Designing a minibinder against a cellular retinoic acid-binding protein 2-like target

A site that mixes oily side chains with charged and hydrogen-bonding groups poses a chemical problem: a binder must cover the nonpolar surface without stripping water from polar atoms that it cannot partner. The helices, strands and loops of cellular retinoic acid-binding protein 2-like, from Enteropneusta, presented such a site. Every structure and binding outcome described here came from computation, not from measurement.

Target sequence: MKPNFAGLWQAETSENLERIYKNMGIIGDALEIAINESPKIEIRQSGEYFYIKTESKVVGKVEVSFKVGEIYEVPDHRWRNMKHKTSWVGGGKKLQIRPLNGSGSDPIHVYEMIGDDKLVMYLHALGETAKQTFVKQTDKDK

Starting binder sequence: MKISFSEYFIAMFLQIIQAAADGKSDEEILDYYLKRFSNSEELEKFIKEFLKNVNKYLKKIRR

In the 63-residue binder, an N-terminal loop lay along the target's strands, helices 1 and 3 met its helical region, and helix 2 and the following loop lay near target Pro75 to Trp79. Each mutant was built from, and compared with, the best design so far, called the working design. Mutations always refer to the binder.

1. The mutations A21R and F50V had a large predicted consequence for complex formation: a loss. Binder Ala21 in helix 1 had rested on target Ala30, and Phe50 in helix 3 on target Val58 and Val59. In a different pose, Arg21 found no steady partner and Val50 only grazed target Ala30. Both nonpolar contacts were gone, so either mutation could have been responsible.

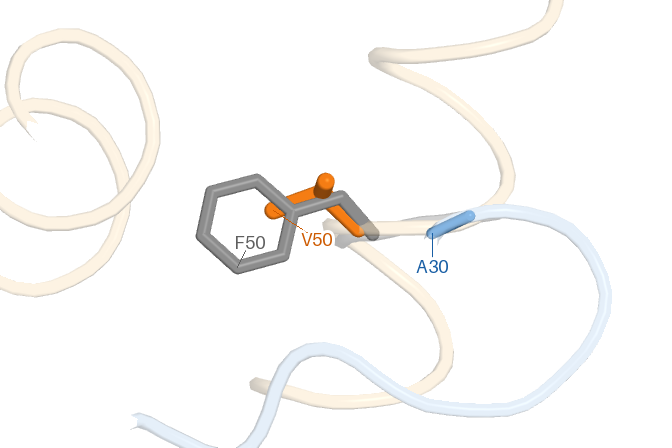
F50V near target Ala30, with the old side chain gray, the new one orange and target residues blue, as in all the close-ups. In every panel, a dashed line is a polar contact in that particular model; the description keeps to bonds found in a majority of the models.

2. With E7S and R36V, the binder's modelled hold was neither tighter nor looser. Binder Glu7 had hydrogen-bonded to target Tyr111 and touched Met121; in a shifted pose, Ser7 bonded to the backbone of target Pro107 instead. Binder Val36 met target Trp79, as arginine had. New contacts may have offset the lost ones, and the mutations were not kept.

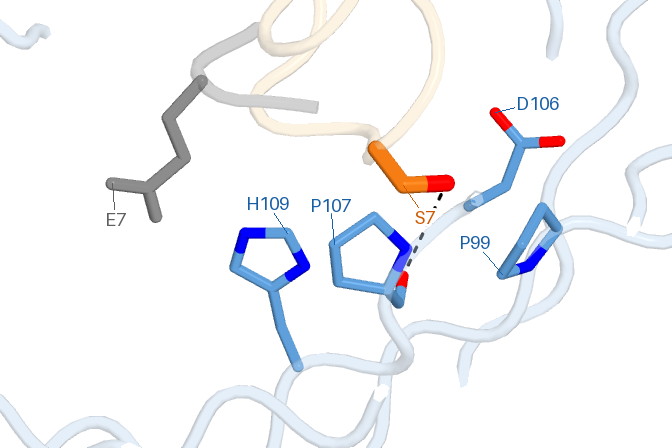
E7S with target Pro99, Asp106, Pro107 and His109.

3. Here E7D and R62G sharply lowered predicted binding. The shorter binder Asp7 lay against target His109 and no longer reached Tyr111 or Met121. Glycine at the end of helix 3 removed the salt bridge to target Asp29. Since mutant 2 had tolerated a short residue at position 7, the missing bridge was a plausible cause, though it was not tested alone.

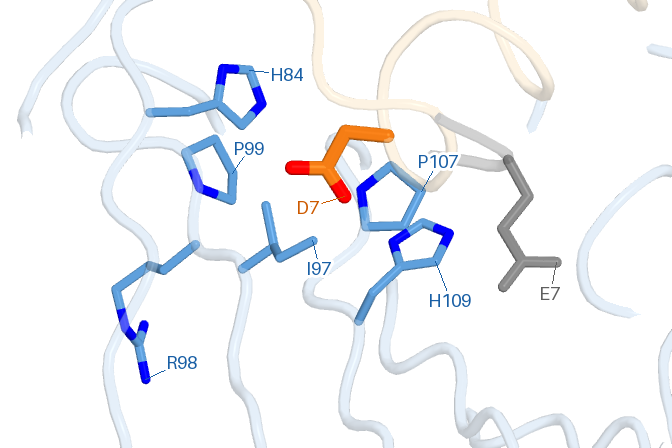
E7D with target His84, Ile97, Pro107 and His109.

4. For F13M with L58D, the computed consequence was a heavy loss. Binder Phe13 had covered target Val59, and Leu58 had met target Ile33. No reliable pose emerged, so the new contacts were unknown, but a carboxylate beside isoleucine would be expected to shed water without gaining a partner.

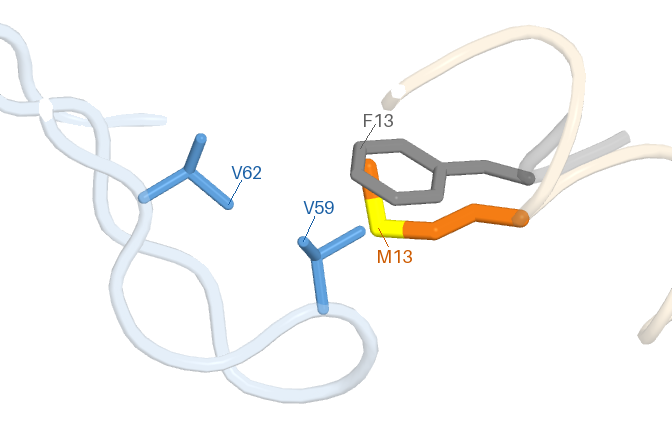
F13M with target Val59 and Val62.

5. After I17Y and F37K, the predicted hold was far looser. Binder Ile17 had fitted against target Ala30 and Ile33, while Phe37, in the loop after helix 2, lay across target Pro75, Asp76 and Trp79. The mutant could not be placed with confidence. Tyrosine may have crowded the first patch, or lysine covered the second poorly.

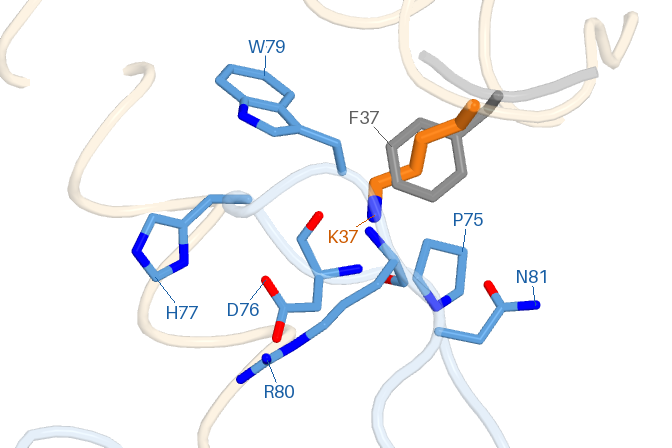
F37K with target Pro75, Asp76, Trp79 and Arg80.

6. Together, A11V, Y32E, L58V and I61E greatly reduced expected binding. Binder Ala11 had skimmed target His77, Ser105 and Asp106, Tyr32 had met target Trp79, and Leu58 and Ile61 had shared target Ile33. No dependable pose was found. Glu61 might have been repelled by target Asp29 and Glu32, which the isoleucine had also touched.

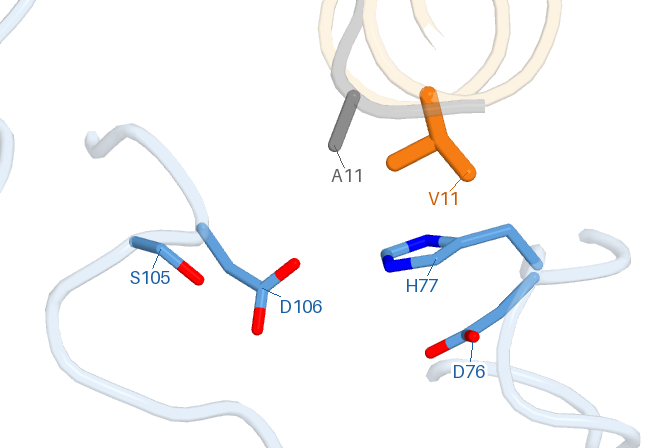
A11V with target Asp76, His77, Ser105 and Asp106.

7. F13Y and F50R brought a large predicted loss in complex formation. Binder Tyr13 kept the contact with target Val59. Binder Arg50 hydrogen-bonded to the backbone of target Val59 and Lys61 but gave up phenylalanine's contact with Val58, and the pose shifted, pulling helix 2 from target Trp79. The new hydrogen bonds apparently did not repay the lost nonpolar cover.

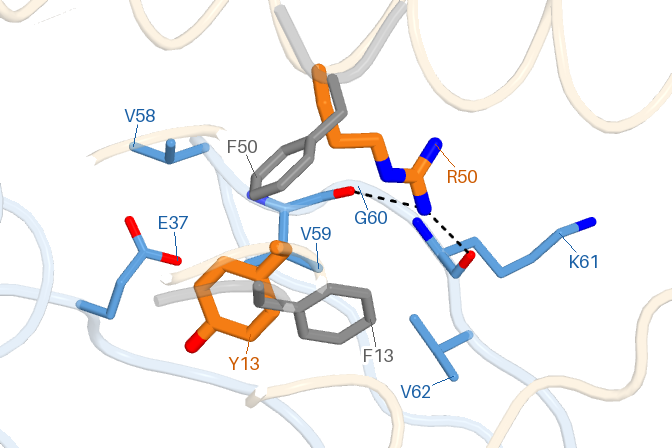
F50R and F13Y with target Val58, Val59, Lys61 and Val62.

8. The mutations were I10V and V54A, and the modelled hold became much looser. Binder Ile10 had leaned on target Pro107, and Val54 had brushed target Ile33 and Val58. Neither smaller replacement kept a steady contact, and the pose moved. Trimming these side chains may have left gaps at the interface or within the binder itself.

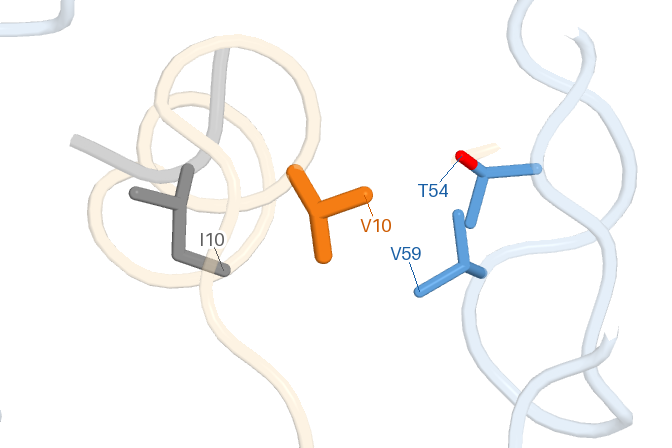
I10V with target Thr54 and Val59.

9. Here F5W, F9V, F46W and I61W lowered predicted binding severely. Binder Phe5 had touched target Val62 and Pro75 and paired its backbone with Glu63; Trp5 lay against target Thr54 and Val59 instead. Binder Val9 and Trp46 retained only glancing contacts, and Trp61 moved to target Asn36. The bulky indoles probably did not fit where the smaller side chains had.

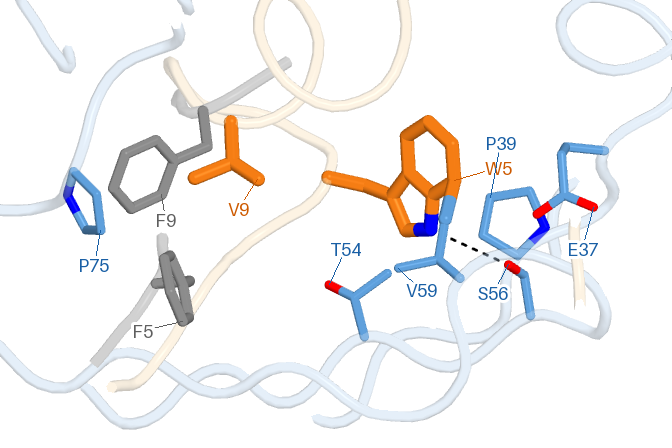
F5W and F9V with target Thr54, Val59 and Pro75.

10. For A21F with F37L, the computed consequence was a steep loss. No trustworthy pose showed what replaced binder Ala21 on target Ala30, or binder Phe37 on target Pro75, Asp76 and Trp79. Read with mutants 1 and 5, this suggested little room at position 21 and a preference for a ring at 37, although neither was changed alone.

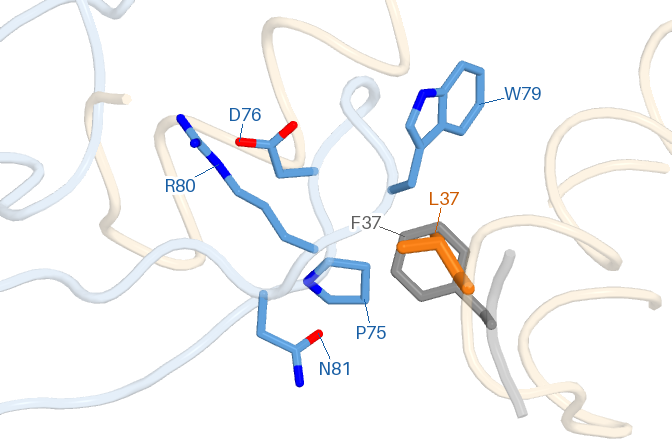
F37L with target Pro75, Asp76, Trp79 and Arg80.

11. With I10V and L14M, the predicted hold was looser. Binder Val10 still met target Pro107 and added Met24, while Met14 kept leucine's contacts with target Tyr21 and Ile26 and added Ala34. The contacts did not explain the decline, showing that touching more residues need not mean a better fit.

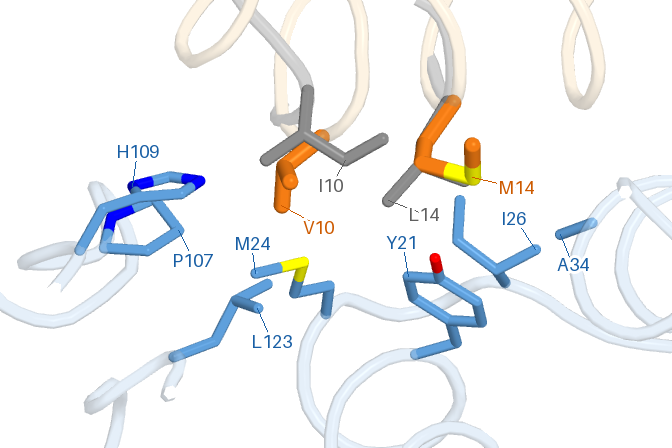
L14M and I10V with target Tyr21, Met24, Ile26, Ala34 and Pro107.

12. E7L, L14M, Q15I and Y57K lowered expected binding. Binder Leu7 could not form glutamate's hydrogen bond to target Tyr111, Ile15 lost glutamine's contact with target His77, and Lys57 lost tyrosine's contact with the target's own Lys57. Binder Met14 again reached target Ala34. Several small losses may have added up, and the starting sequence remained the working design.

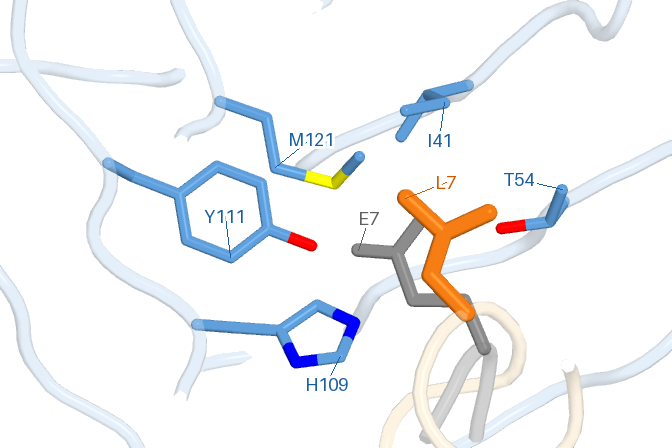
E7L with target Thr54, His109, Tyr111 and Met121.

13. For Y8H with F9D, the predicted consequence for complex formation was a gain. In the N-terminal loop, binder His8 kept tyrosine's contacts with target Ile97, His109 and Tyr111 and added hydrogen bonds to Tyr72 and Tyr111, while binder Glu7 lost its bond to Tyr111. Binder Asp9 only skimmed target Val74 and His84, where phenylalanine had covered Val74 and Pro75. An imidazole able to both donate and accept hydrogen bonds plausibly suited the tyrosine hydroxyls, but the mutations were not separated. Both entered the working design.

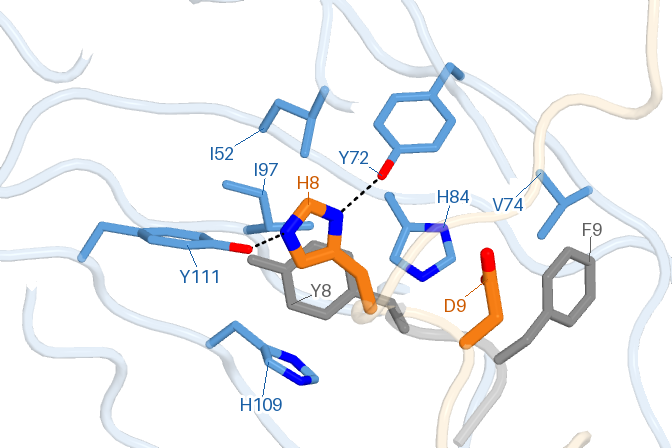
Y8H and F9D with target Tyr72, Val74, His84, Ile97, His109 and Tyr111.

14. After M12F and F13Y, the modelled hold was about the same. Binder Phe12 settled on target Pro75 and Asp76, where methionine had made only light contact, and Tyr13 stayed on target Val59. However, binder Asn53 lost its bond to the backbone of target Lys57. The pair was not kept, though its tolerance pointed to F50R as the likelier problem in mutant 7.

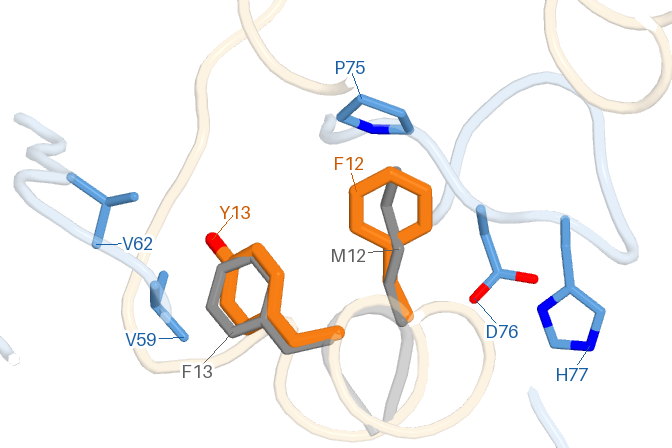
M12F and F13Y with target Val59, Pro75, Asp76 and His77.

15. Here E7M, D9E, Y57F and L58V reduced predicted binding. Binder Met7 kept target Thr54 but lost Met121 and a backbone hydrogen bond to His109. Binder Glu9 reached target His84, Phe57 preserved tyrosine's contacts, and Val58 nearly let go of target Ile33. The thinner contacts at positions 7 and 58 seemed the likeliest costs.

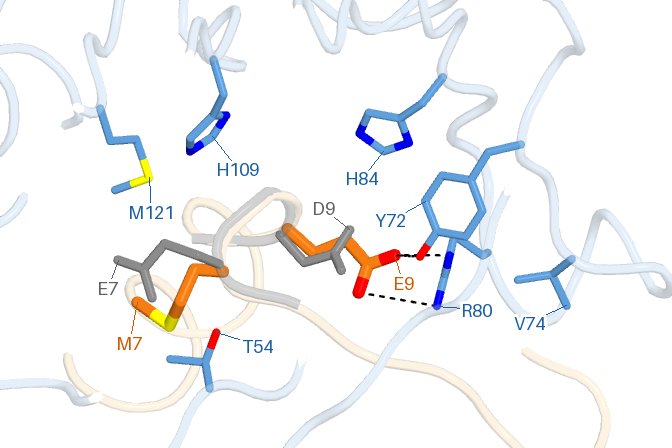
E7M and D9E with target Thr54, His84, His109 and Met121.

16. H8V and I61N produced a large computed loss in complex formation. Binder Val8 abandoned histidine's hydrogen bonds and ring contacts, merely grazing target Val74 and Pro75. Binder Asn61 kept only a faint touch on target Ile33, and neighbouring Arg62 lost its close fit against target Asp29. Contacts thus weakened at both ends of the binder.

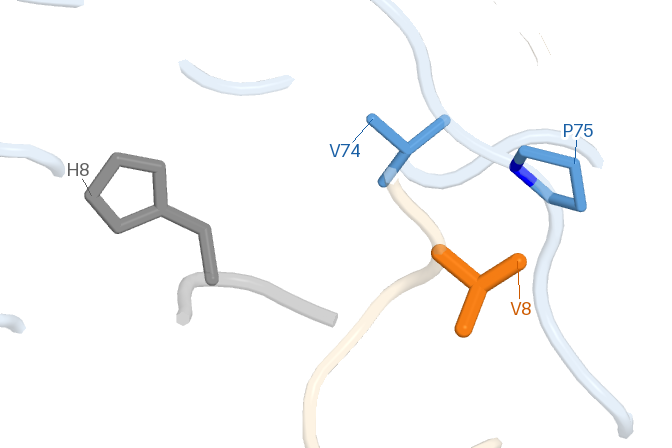
H8V with target Val74 and Pro75.

17. With M12F, F37Y, Y57E and I61V, the predicted hold was tighter. Binder Tyr37 kept the ring on target Pro75 and Asp76 and added hydrogen bonds to the backbone of Asp76 and Arg80, presumably through its hydroxyl. Binder Glu57 let go of target Val58 but stayed beside Ile33 and Lys57, whose charge may have favored it. Binder Val61 retained target Asp29 and Glu32 without Ile33, and Phe12 made only light contact. No single mutation could be credited, and all four joined the working design.

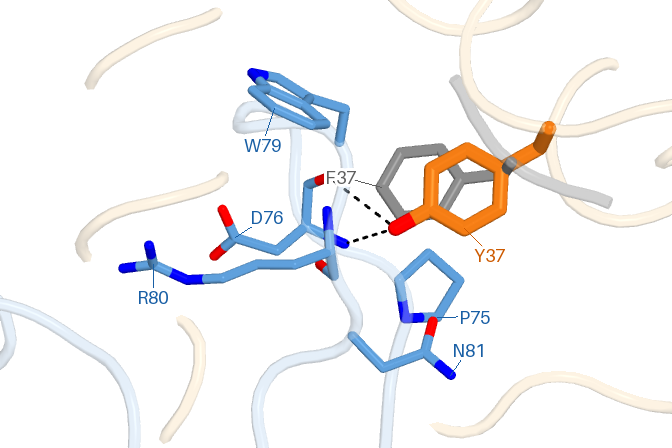
F37Y with target Pro75, Asp76, Trp79 and Arg80.

18. Here H8L and Q18L lowered modelled binding. Binder Leu8 still met target Ile97 and His109 but lost the bonds to Tyr72 and Tyr111. Binder Leu18 still met target Ile26 and Ala30 but lost glutamine's bond to the backbone of Ile27. Nonpolar contact apparently could not replace these polar partnerships, and the working design stood.

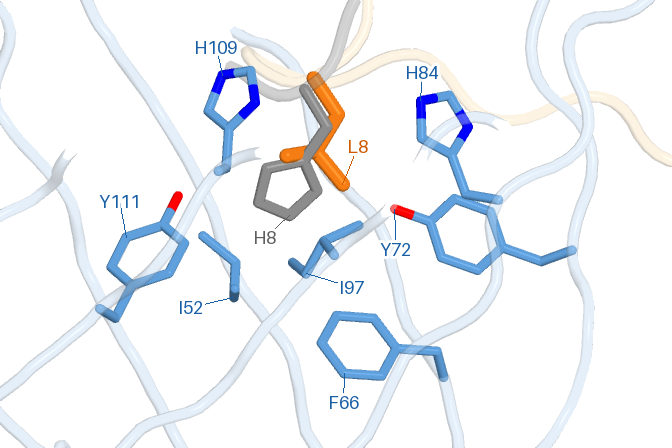
H8L with target Tyr72, Ile97, His109 and Tyr111.

The best design overall was mutant 17, carrying Y8H, F9D, M12F, F37Y, Y57E and I61V. It was predicted to bind better than the start, with a confidently modelled interface.

Final binder sequence: MKISFSEHDIAFFLQIIQAAADGKSDEEILDYYLKRYSNSEELEKFIKEFLKNVNKELKKVRR

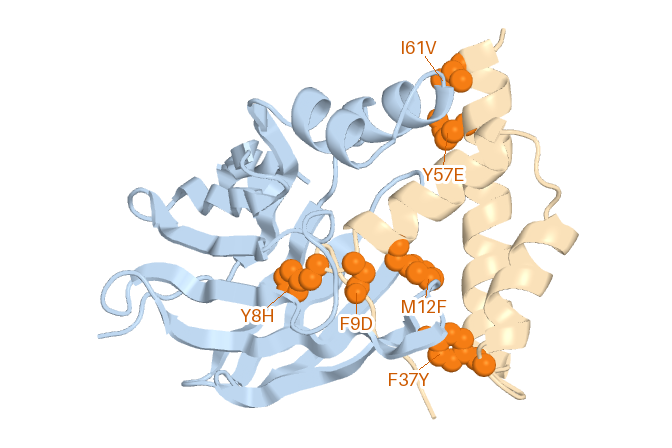
The final complex, with the target pale blue, the binder pale orange and side chains that differ from the start as orange spheres.

The predictions favored a nonpolar foundation: binder Phe5 on target Val62 and Pro75, Ile10 and Leu14 around target Tyr21, an aromatic ring at 13 and Phe50 on target Val59, and Ile17 and Leu58 on target Ile33, with small Ala21 against target Ala30. Among these, they favored side chains that combined close contact with a polar partner: binder His8 with target Tyr72 and Tyr111, Tyr37 and Gln18 with target backbone, and Arg62 with target Asp29. Acidic residues were accommodated at binder positions 9 and 57, beside target His84 and Lys57.

Because mutations always came in groups, the cautions remained inferences. The predictions disfavored designs with added bulk at binder positions 5, 17, 21 or 46, shorter side chains at 10 or 58, a polar residue or tryptophan at 61, an aliphatic residue at 8, or no aromatic ring at 37 or 50.